Mutating a minibinder against an HTH arsR-type domain-containing protein

Target, a bacterial HTH arsR-type domain-containing protein: MNKVEQILKILSDKNRLRIYKMLEAKRCCVCEIAYVLQIKQPSVSQHLKKMKDAGLIMSEQEGLWTNYYLTPTSQPYEKILLSVLSEWLGSDEIIQKDIEQIKSVDREMIPKE

Starting binder: SKAEARRIRRTIRRSRRMMEELKRLLRAEAGEGSEEAEDIIEELEDMQEKYLKKLRKKLKKAQ

The predicted pose of the binder on its target:
């Protein structure tokens, strides 16, 4: 039950839900996520850390970039839980726009700050 | 449209079936009579009802 409560708490945050939906579409780095969300990269990194510590996402190093992706689920109740939460909470129009934007973003063209 | 309305009706039915299966699995994981599991299930039911209300509004517009 601790895992279920953790998942609910993590995905109750609007920005983390938006991040989760973007990662359903593709592997993303911090800069791509921050660009779509229009928030600062340190804030995105804090969200990603919470999601990773909860086991919802994993990361992989690609050169100088860290790419994030969804953790494969093996437990039936976790798979169903994540699926229904993604659908119930992620039906918003703004999340559909996020998905379109993240699919088209090119991290090489994002202005460096 | 008729196609959109049929899709929404199928989504509502699927959501209810998935919720029933999820409740079964959560109760099995926590054990019978777990107050913690029932509190979580109540929260999930509230989330589902908000979602289904949105779908019912869309269904009305699509008919």
């Amino acid at each position: 039950m601790n895992k279920v409560e953790q998942i609910l708490k993590i995905l109750s945050d609007k920005n983390r839900l938006r991040i989760y939906k973007m990662l359903e579409a593709k592997r993303c780095c911090v800069c791509e996520i921050a660009y779509v969300l229009q928030i600062k990269q340190p804030s995105v990194s804090q969200h990603l850390k919470k999601m990773k510590d909860a086991g919802l996402i994993m990361s992989e190093q690609e050169g100088l970039w860290t790419n994030y992706y969804l953790t494969p689920t093996s437990q039936p109740y976790e798979k169903i839980l994540l699926s229904v939460l993604s659908e119930w909470l992620g039906s918003d129009e703004i999340i559909q726009k996020d998905i379109e934007q993240i699919k088209s973003v090119d991290r090489e063209m994002i202005p460096k700050e | 449209s008729k196609a959109e309305a049929r899709r929404i009706r199928r989504t509502i039915r699927r959501s209810r079936r998935m919720m029933e299966e999820l409740k079964r699995l959560l109760r099995a994981e926590a054990g019978e009579g777990s107050e913690e599991a029932e509190d979580i299930i109540e929260e999930l039911e509230d989330m589902q009802e908000k979602y289904l209300k949105k779908l019912r509004k869309k269904l009305k517009k699509a008919q």

All structures and outcomes here were computed from predicted models of the binding interface, not measured.

1. With L44M, Q48W and Y51L made together, binding was predicted to be far poorer than for the starting binder, which remained the reference (the best design so far). Originally, Leu44, Gln48 and Tyr51 on the binder's second helix all lay against target Trp88. Leu44 also met target Leu81, and Tyr51 hydrogen-bonded to target Glu87. The variant could not be placed reliably, so a disturbed fit around the tryptophan was only a plausible explanation.

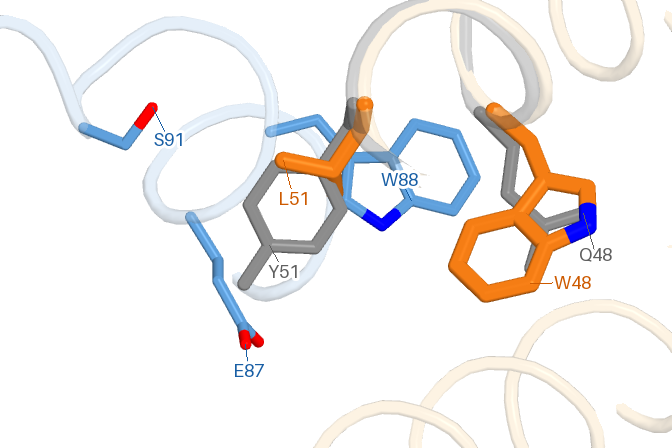
Y51L and Q48W laid onto the earlier pose near target Glu87, Trp88 and Ser91, with old side chains gray, new ones orange and target residues blue. Only one of the repeated predictions is pictured each time, with dashes for its possible hydrogen bonds; the discussion ignores those that don't recur across predictions.

2. When the binder took on T11S, its predicted engagement with the target was preserved. Thr11 on the first helix only grazed target Glu87, and serine did the same, so the lost methyl group probably had little to contribute. The reference was kept.

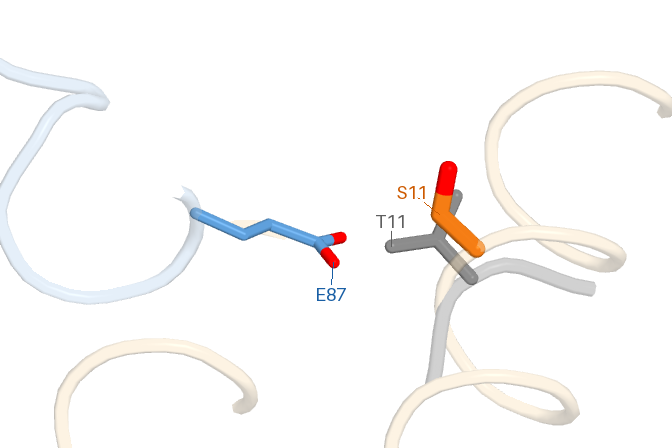
T11S beside target Glu87.

3. The design carrying L26V, L44A and Y51L was predicted to be strongly affinity-lowering and was dropped. In the reference, binder Leu26 on the first helix rested on target Tyr77, while binder Leu44 and Tyr51 both met target Trp88. No dependable pose emerged for the variant. All three side chains became smaller, which probably removed useful packing, but their effects could not be separated.

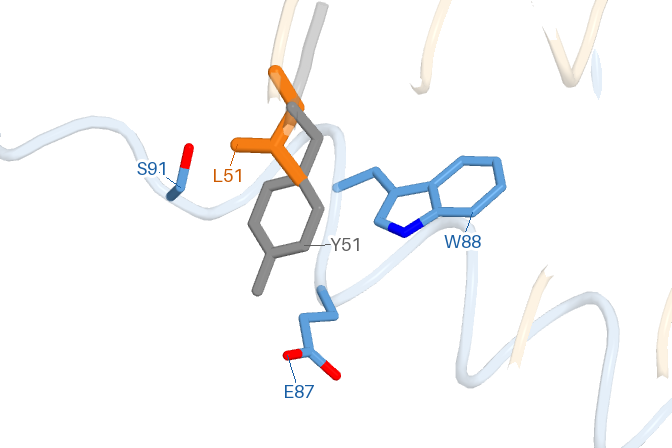
Y51L with target Glu87, Trp88 and Ser91.

4. With R14N, E36W and Y51F, binding was expected to be poorer, and the reference stood. Asn14 on the first helix lost the arginine's salt bridge to target Glu87. Trp36 on the second helix only brushed target Asn2 and Glu5, and binder positions 30, 36 and 40 lost their packing against target Met1. Binder Phe51 still lay against target Glu87 and Trp88 but lacked the hydroxyl for a hydrogen bond. Any of these losses could have contributed.

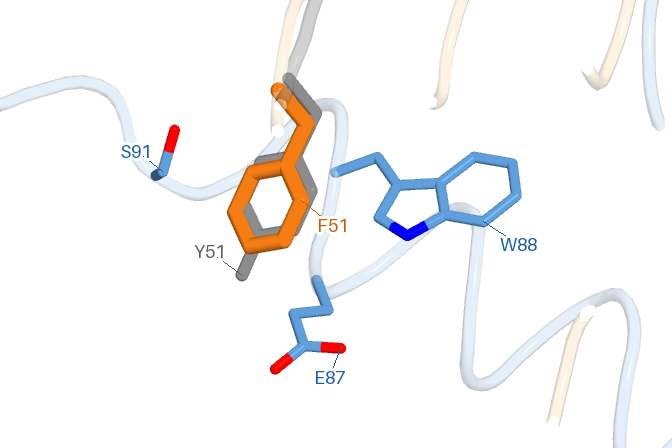
Y51F with target Glu87, Trp88 and Ser91.

5. Giving the binder L25Y impaired its modelled engagement, so leucine stayed. Leu25 on the first helix had covered target Pro76 and Tyr77, whereas tyrosine met Tyr77 and Ile80. Binder Tyr51 gained target Ser91, but binder Glu29 came off target Tyr77 and binder Met47 came off target Trp88. The larger ring seemed to fit only at the expense of packing elsewhere.

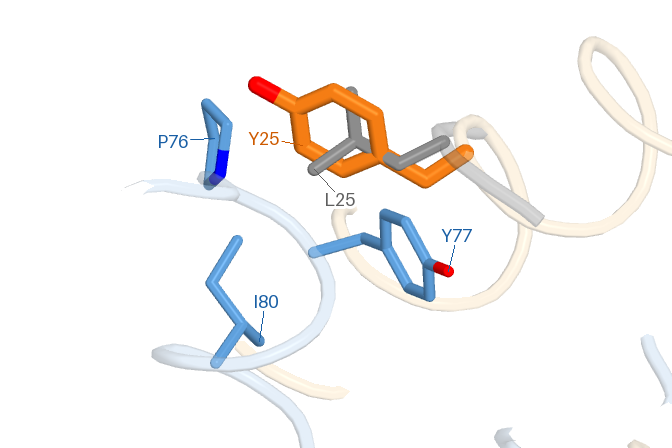
L25Y among target Pro76, Tyr77 and Ile80.

6. M18Q was predicted to be affinity-enhancing, and this design became the reference. Both methionine and glutamine at this first-helix position leaned on target Val84, so the contacts did not explain the gain. Glutamine has a similar reach with a polar tip, which might suit a partly exposed site.

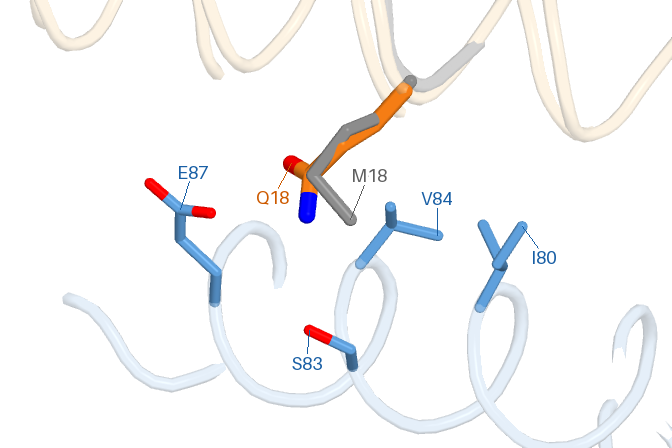
M18Q near target Ile80, Ser83, Val84 and Glu87.

7. Once T11K, L22F and A37M were added, predicted binding was poorer, and none was retained. Binder Lys11 stayed at the fringe of target Glu87. On the first helix, Phe22 kept target Leu81 but exchanged Ile80 for Tyr77, while Met37 on the second helix settled against target Met1. Binder Met19 and Met47 lost target Trp88 and Leu85, respectively. The added bulk may have unsettled the fit, though no mutation was isolated.

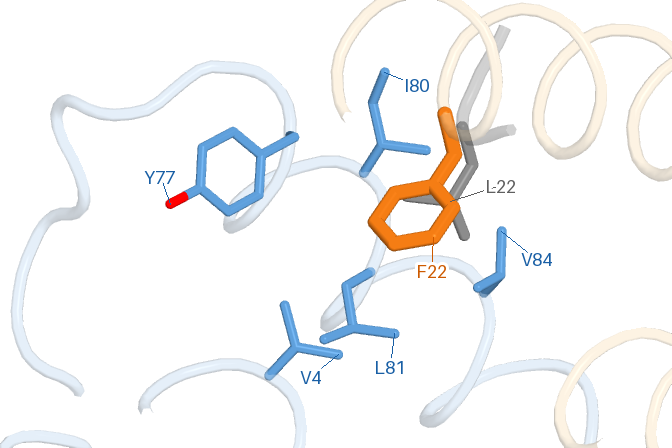
L22F among target Tyr77, Ile80, Leu81 and Val84.

8. When the binder took on Y51M alone, its computed engagement was severely impaired. Methionine still touched target Trp88 but lost both the hydrogen bond and the packing with target Glu87, and binder Met47 also left Trp88. This suggested that the site needed what tyrosine offers, a flat ring carrying a hydrogen-bonding group. The reference kept Tyr51.

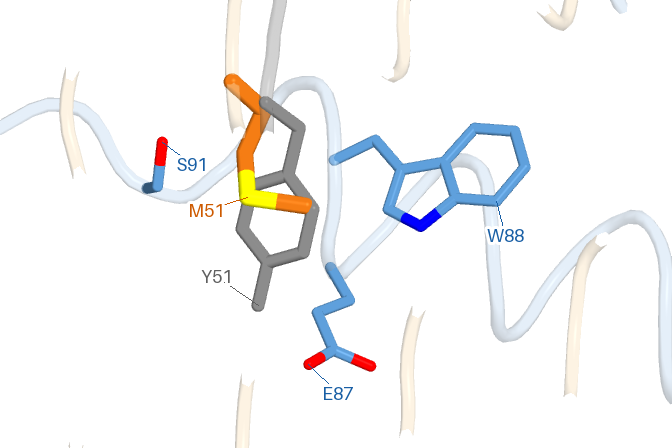
Y51M with target Glu87, Trp88 and Ser91.

9. I40V came out as affinity-preserving in the prediction and was not adopted. Ile40 on the second helix had touched target Met1, Val4 and Glu5, while the shorter valine reached only Met1. Binder Ala37 also came to rest on that methionine, perhaps offsetting the loss.

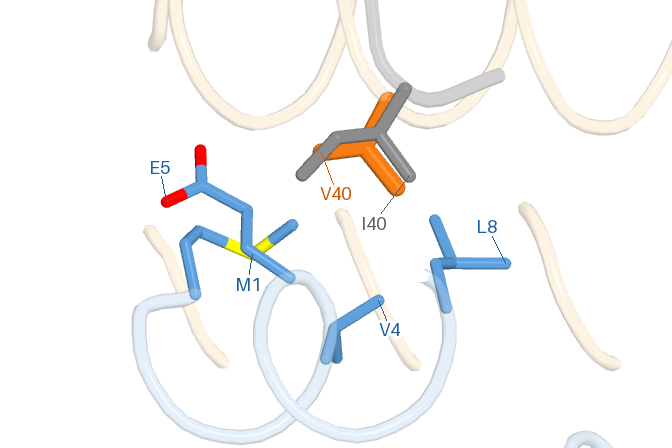
I40V facing target Met1, Val4, Glu5 and Leu8.

10. With L44Y, binding was predicted to be much poorer, leaving the reference unchanged. Binder Leu44 had sat against target Leu81 and Trp88. Tyrosine kept Trp88, reached target Leu8 and Ser12, and hydrogen-bonded to the Leu8 backbone. However, the binder shifted, and its Leu22, Leu25 and Glu29 lost target Ile80, Pro76 and Tyr77, respectively. The ring was probably too large for the original arrangement, and a new hydrogen bond did not make up for that.

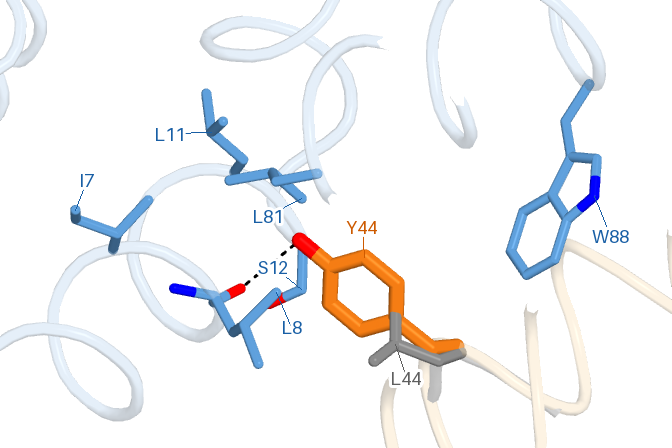
L44Y near target Leu8, Ser12, Leu81 and Trp88, with the old binder laid onto the new pose.

11. Introducing K54R left the expected engagement about the same. Lys54 on the second helix had formed a salt bridge with target Asp92. Arginine instead hydrogen-bonded to target Ser91 and the backbone of Trp88, apparently an even trade of polar interactions. The reference retained lysine.

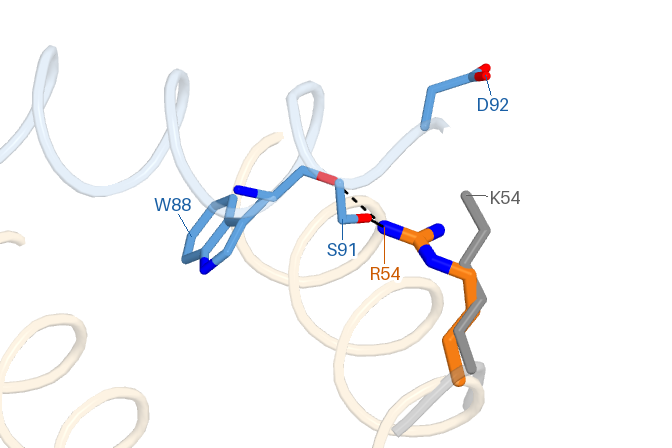
K54R near target Trp88, Ser91 and Asp92.

12. The combination of E21W, I40R and M47R was computed to be strongly affinity-lowering and was discarded. In the reference, Glu21 on the first helix touched target Ile80, binder Ile40 met the target's N-terminal residues, and Met47 on the second helix nestled among target Leu85, Trp88 and Leu89. The variant's placement was too uncertain to interpret. Putting charged arginines against largely nonpolar surfaces was a likely cost, though the new tryptophan could also have mattered.

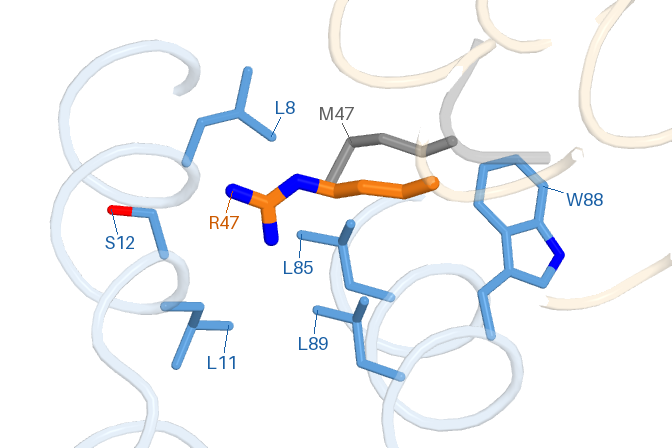
M47R among target Leu8, Leu85, Trp88 and Leu89.

13. With L26M, modelled binding was poorer, so the reference held. Binder Leu26 had rested on target Tyr77, but methionine went to target Met1 instead. Binder Leu44 and Met47 both picked up target Leu8 without rescuing the design. The branched leucine seemed more useful against the tyrosine ring than a flexible chain was at the target's terminus.

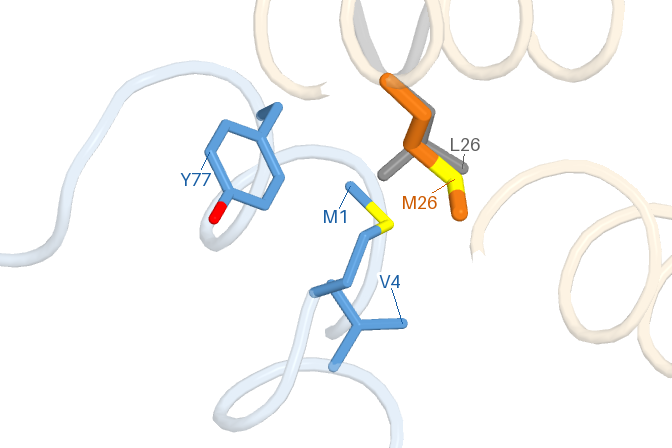
L26M near target Met1, Val4 and Tyr77.

14. When the binder took on S15N, A37V and Q48M, its predicted engagement was enhanced, and all three joined M18Q in the new reference. Ser15 on the first helix had hydrogen-bonded to target Trp88, and the longer asparagine bonded to both Glu87 and Trp88. Binder Val37 sat against target Met1, which alanine had hardly reached. Binder Met48 kept the glutamine's contact with target Trp88 using a less polar side chain. Elsewhere, binder Leu22 gained target Tyr77 and binder Met19 lost target Trp88. Each mutation made chemical sense, but the credit belonged to the set.

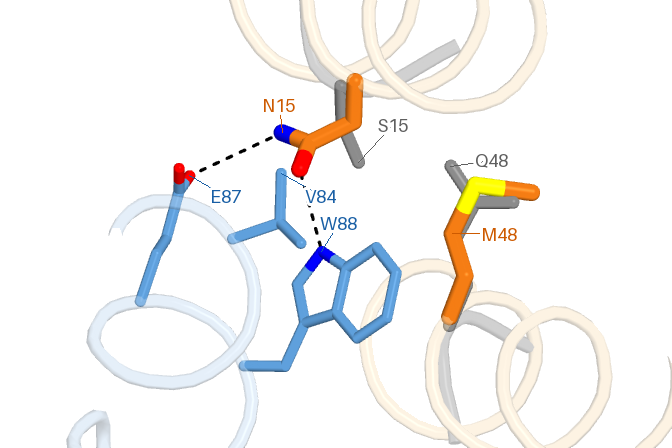
S15N and Q48M with target Val84, Glu87 and Trp88.

15. The design with L26V, E29K and E36Y was predicted to be affinity-lowering and was set aside. Binder Tyr36 replaced a like-charge pairing with target Glu5 by a hydrogen bond and also met target Met1. Lys29 on the first helix stayed against target Tyr77, but binder Val26 no longer held any steady contact. Losing the leucine's contact with Tyr77, as in design 13, may have outweighed the gains.

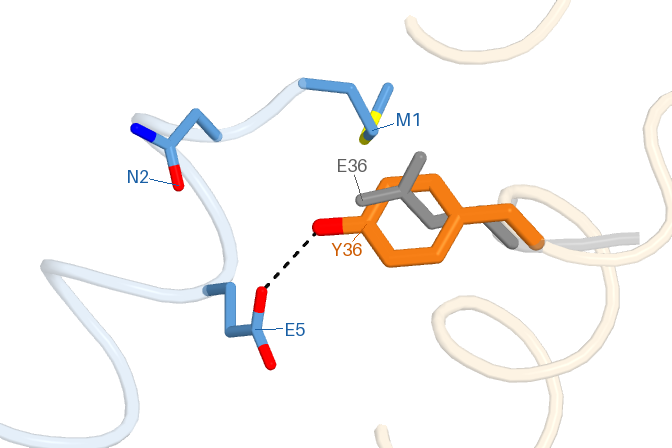
E36Y beside target Met1, Asn2 and Glu5.

16. With Q18I, E29I and E36K, binding was expected to be comparable, and the reference was unchanged. Binder Lys36 formed a salt bridge with target Glu5, and binder Ile29 maintained contact with target Tyr77. Binder Ile18 only skimmed target Ile80 and Val84, however, and binder Glu21, Leu22 and Met47 each lost some packing. The better charge pairing and the looser fit may have cancelled out.

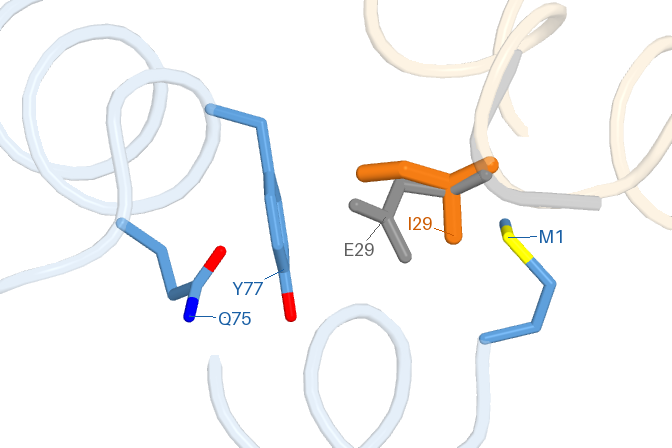
E29I near target Met1, Gln75 and Tyr77.

17. Giving the binder M48D impaired its predicted engagement, so methionine stayed. Aspartate still touched target Trp88, but binder Asn15 lost its hydrogen bond to target Glu87, while binder Gln18 gained one to target Ser83. A short, charged side chain was probably a poorer partner for the indole ring, since shielding a carboxylate from water is costly.

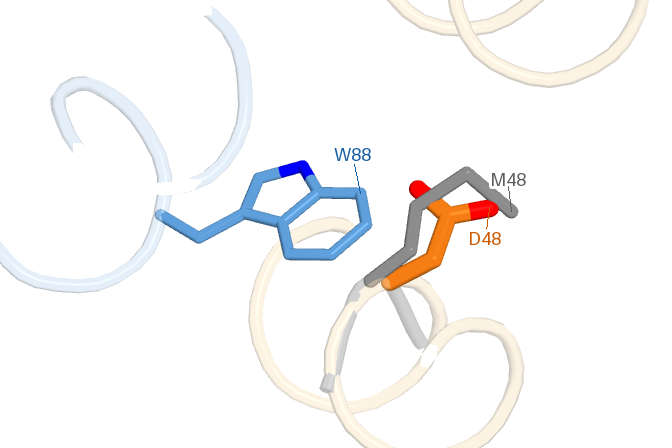
M48D beside target Trp88.

18. R14V was modelled as affinity-preserving and was not carried forward. Binder Arg14 had made a salt bridge with target Glu87, and valine found no lasting contact. That bridge apparently added little, as often happens with exposed ion pairs. This also made its loss a less likely cause of the result in design 4.

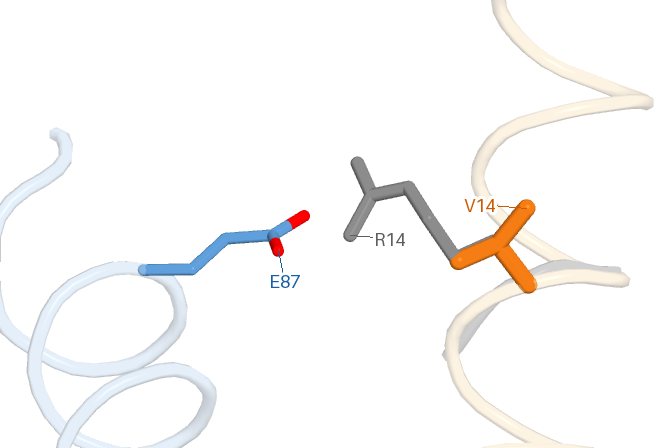
R14V beside target Glu87.

19. With N15Y, binding was predicted to be far poorer, and the reference kept asparagine. Tyrosine lay against target Glu87 and Trp88 but made neither of the asparagine's hydrogen bonds. Binder Leu22 and Leu26 also lost target Tyr77, and binder Met47 lost target Leu85. The site appeared to need a compact polar group, with a large ring disrupting packing farther along the helices.

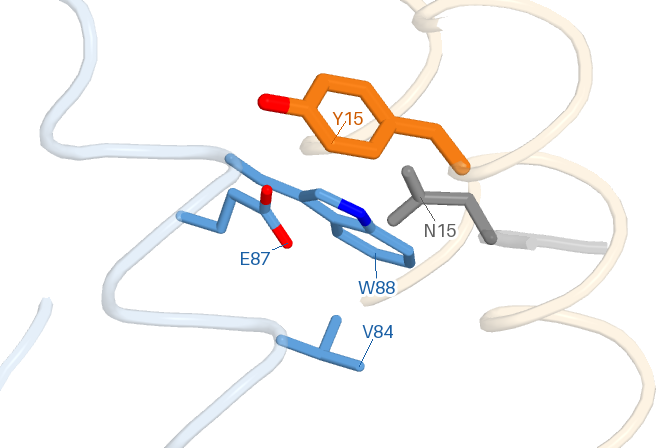
N15Y with target Val84, Glu87 and Trp88.

The best design overall was design 14, carrying S15N, M18Q, A37V and Q48M. It was predicted to bind far better than the starting binder, and its interface was modelled with confidence.

Final binder: SKAEARRIRRTIRRNRRQMEELKRLLRAEAGEGSEEVEDIIEELEDMMEKYLKKLRKKLKKAQ

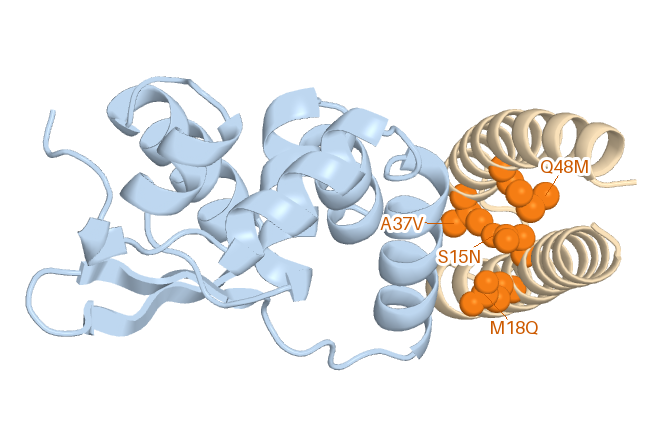
The final complex, with the target pale blue, the binder pale orange and the side chains changed by S15N, M18Q, A37V and Q48M as orange spheres.

Taken together, the predictions favored a binder that surrounded target Glu87 and Trp88 with hydrogen bonds and closely fitted nonpolar side chains. On the binder, that meant tyrosine at 51, a small polar residue such as asparagine at 15, leucine at 44 and methionine at 48. Binder Met47 lined the same patch, although it was never varied alone. Toward the other end of the interface, binder leucines at 22, 25 and 26 covered target Pro76, Tyr77, Ile80 and Leu81, with single mutations supporting the latter two. Glutamine was preferred to methionine at binder position 18, and valine at 37 met target Met1 as part of a favorable set.

Binder positions 11, 14, 40 and 54 tolerated the single mutations tried. The predictions argued against tyrosine at 15, 25 or 44, aspartate at 48, replacing Tyr51, and drawing position 26 away from target Tyr77. Less directly, they also argued against arginines at 40 and 47. New contacts generally did not pay off when they displaced the existing packing along the target's helix.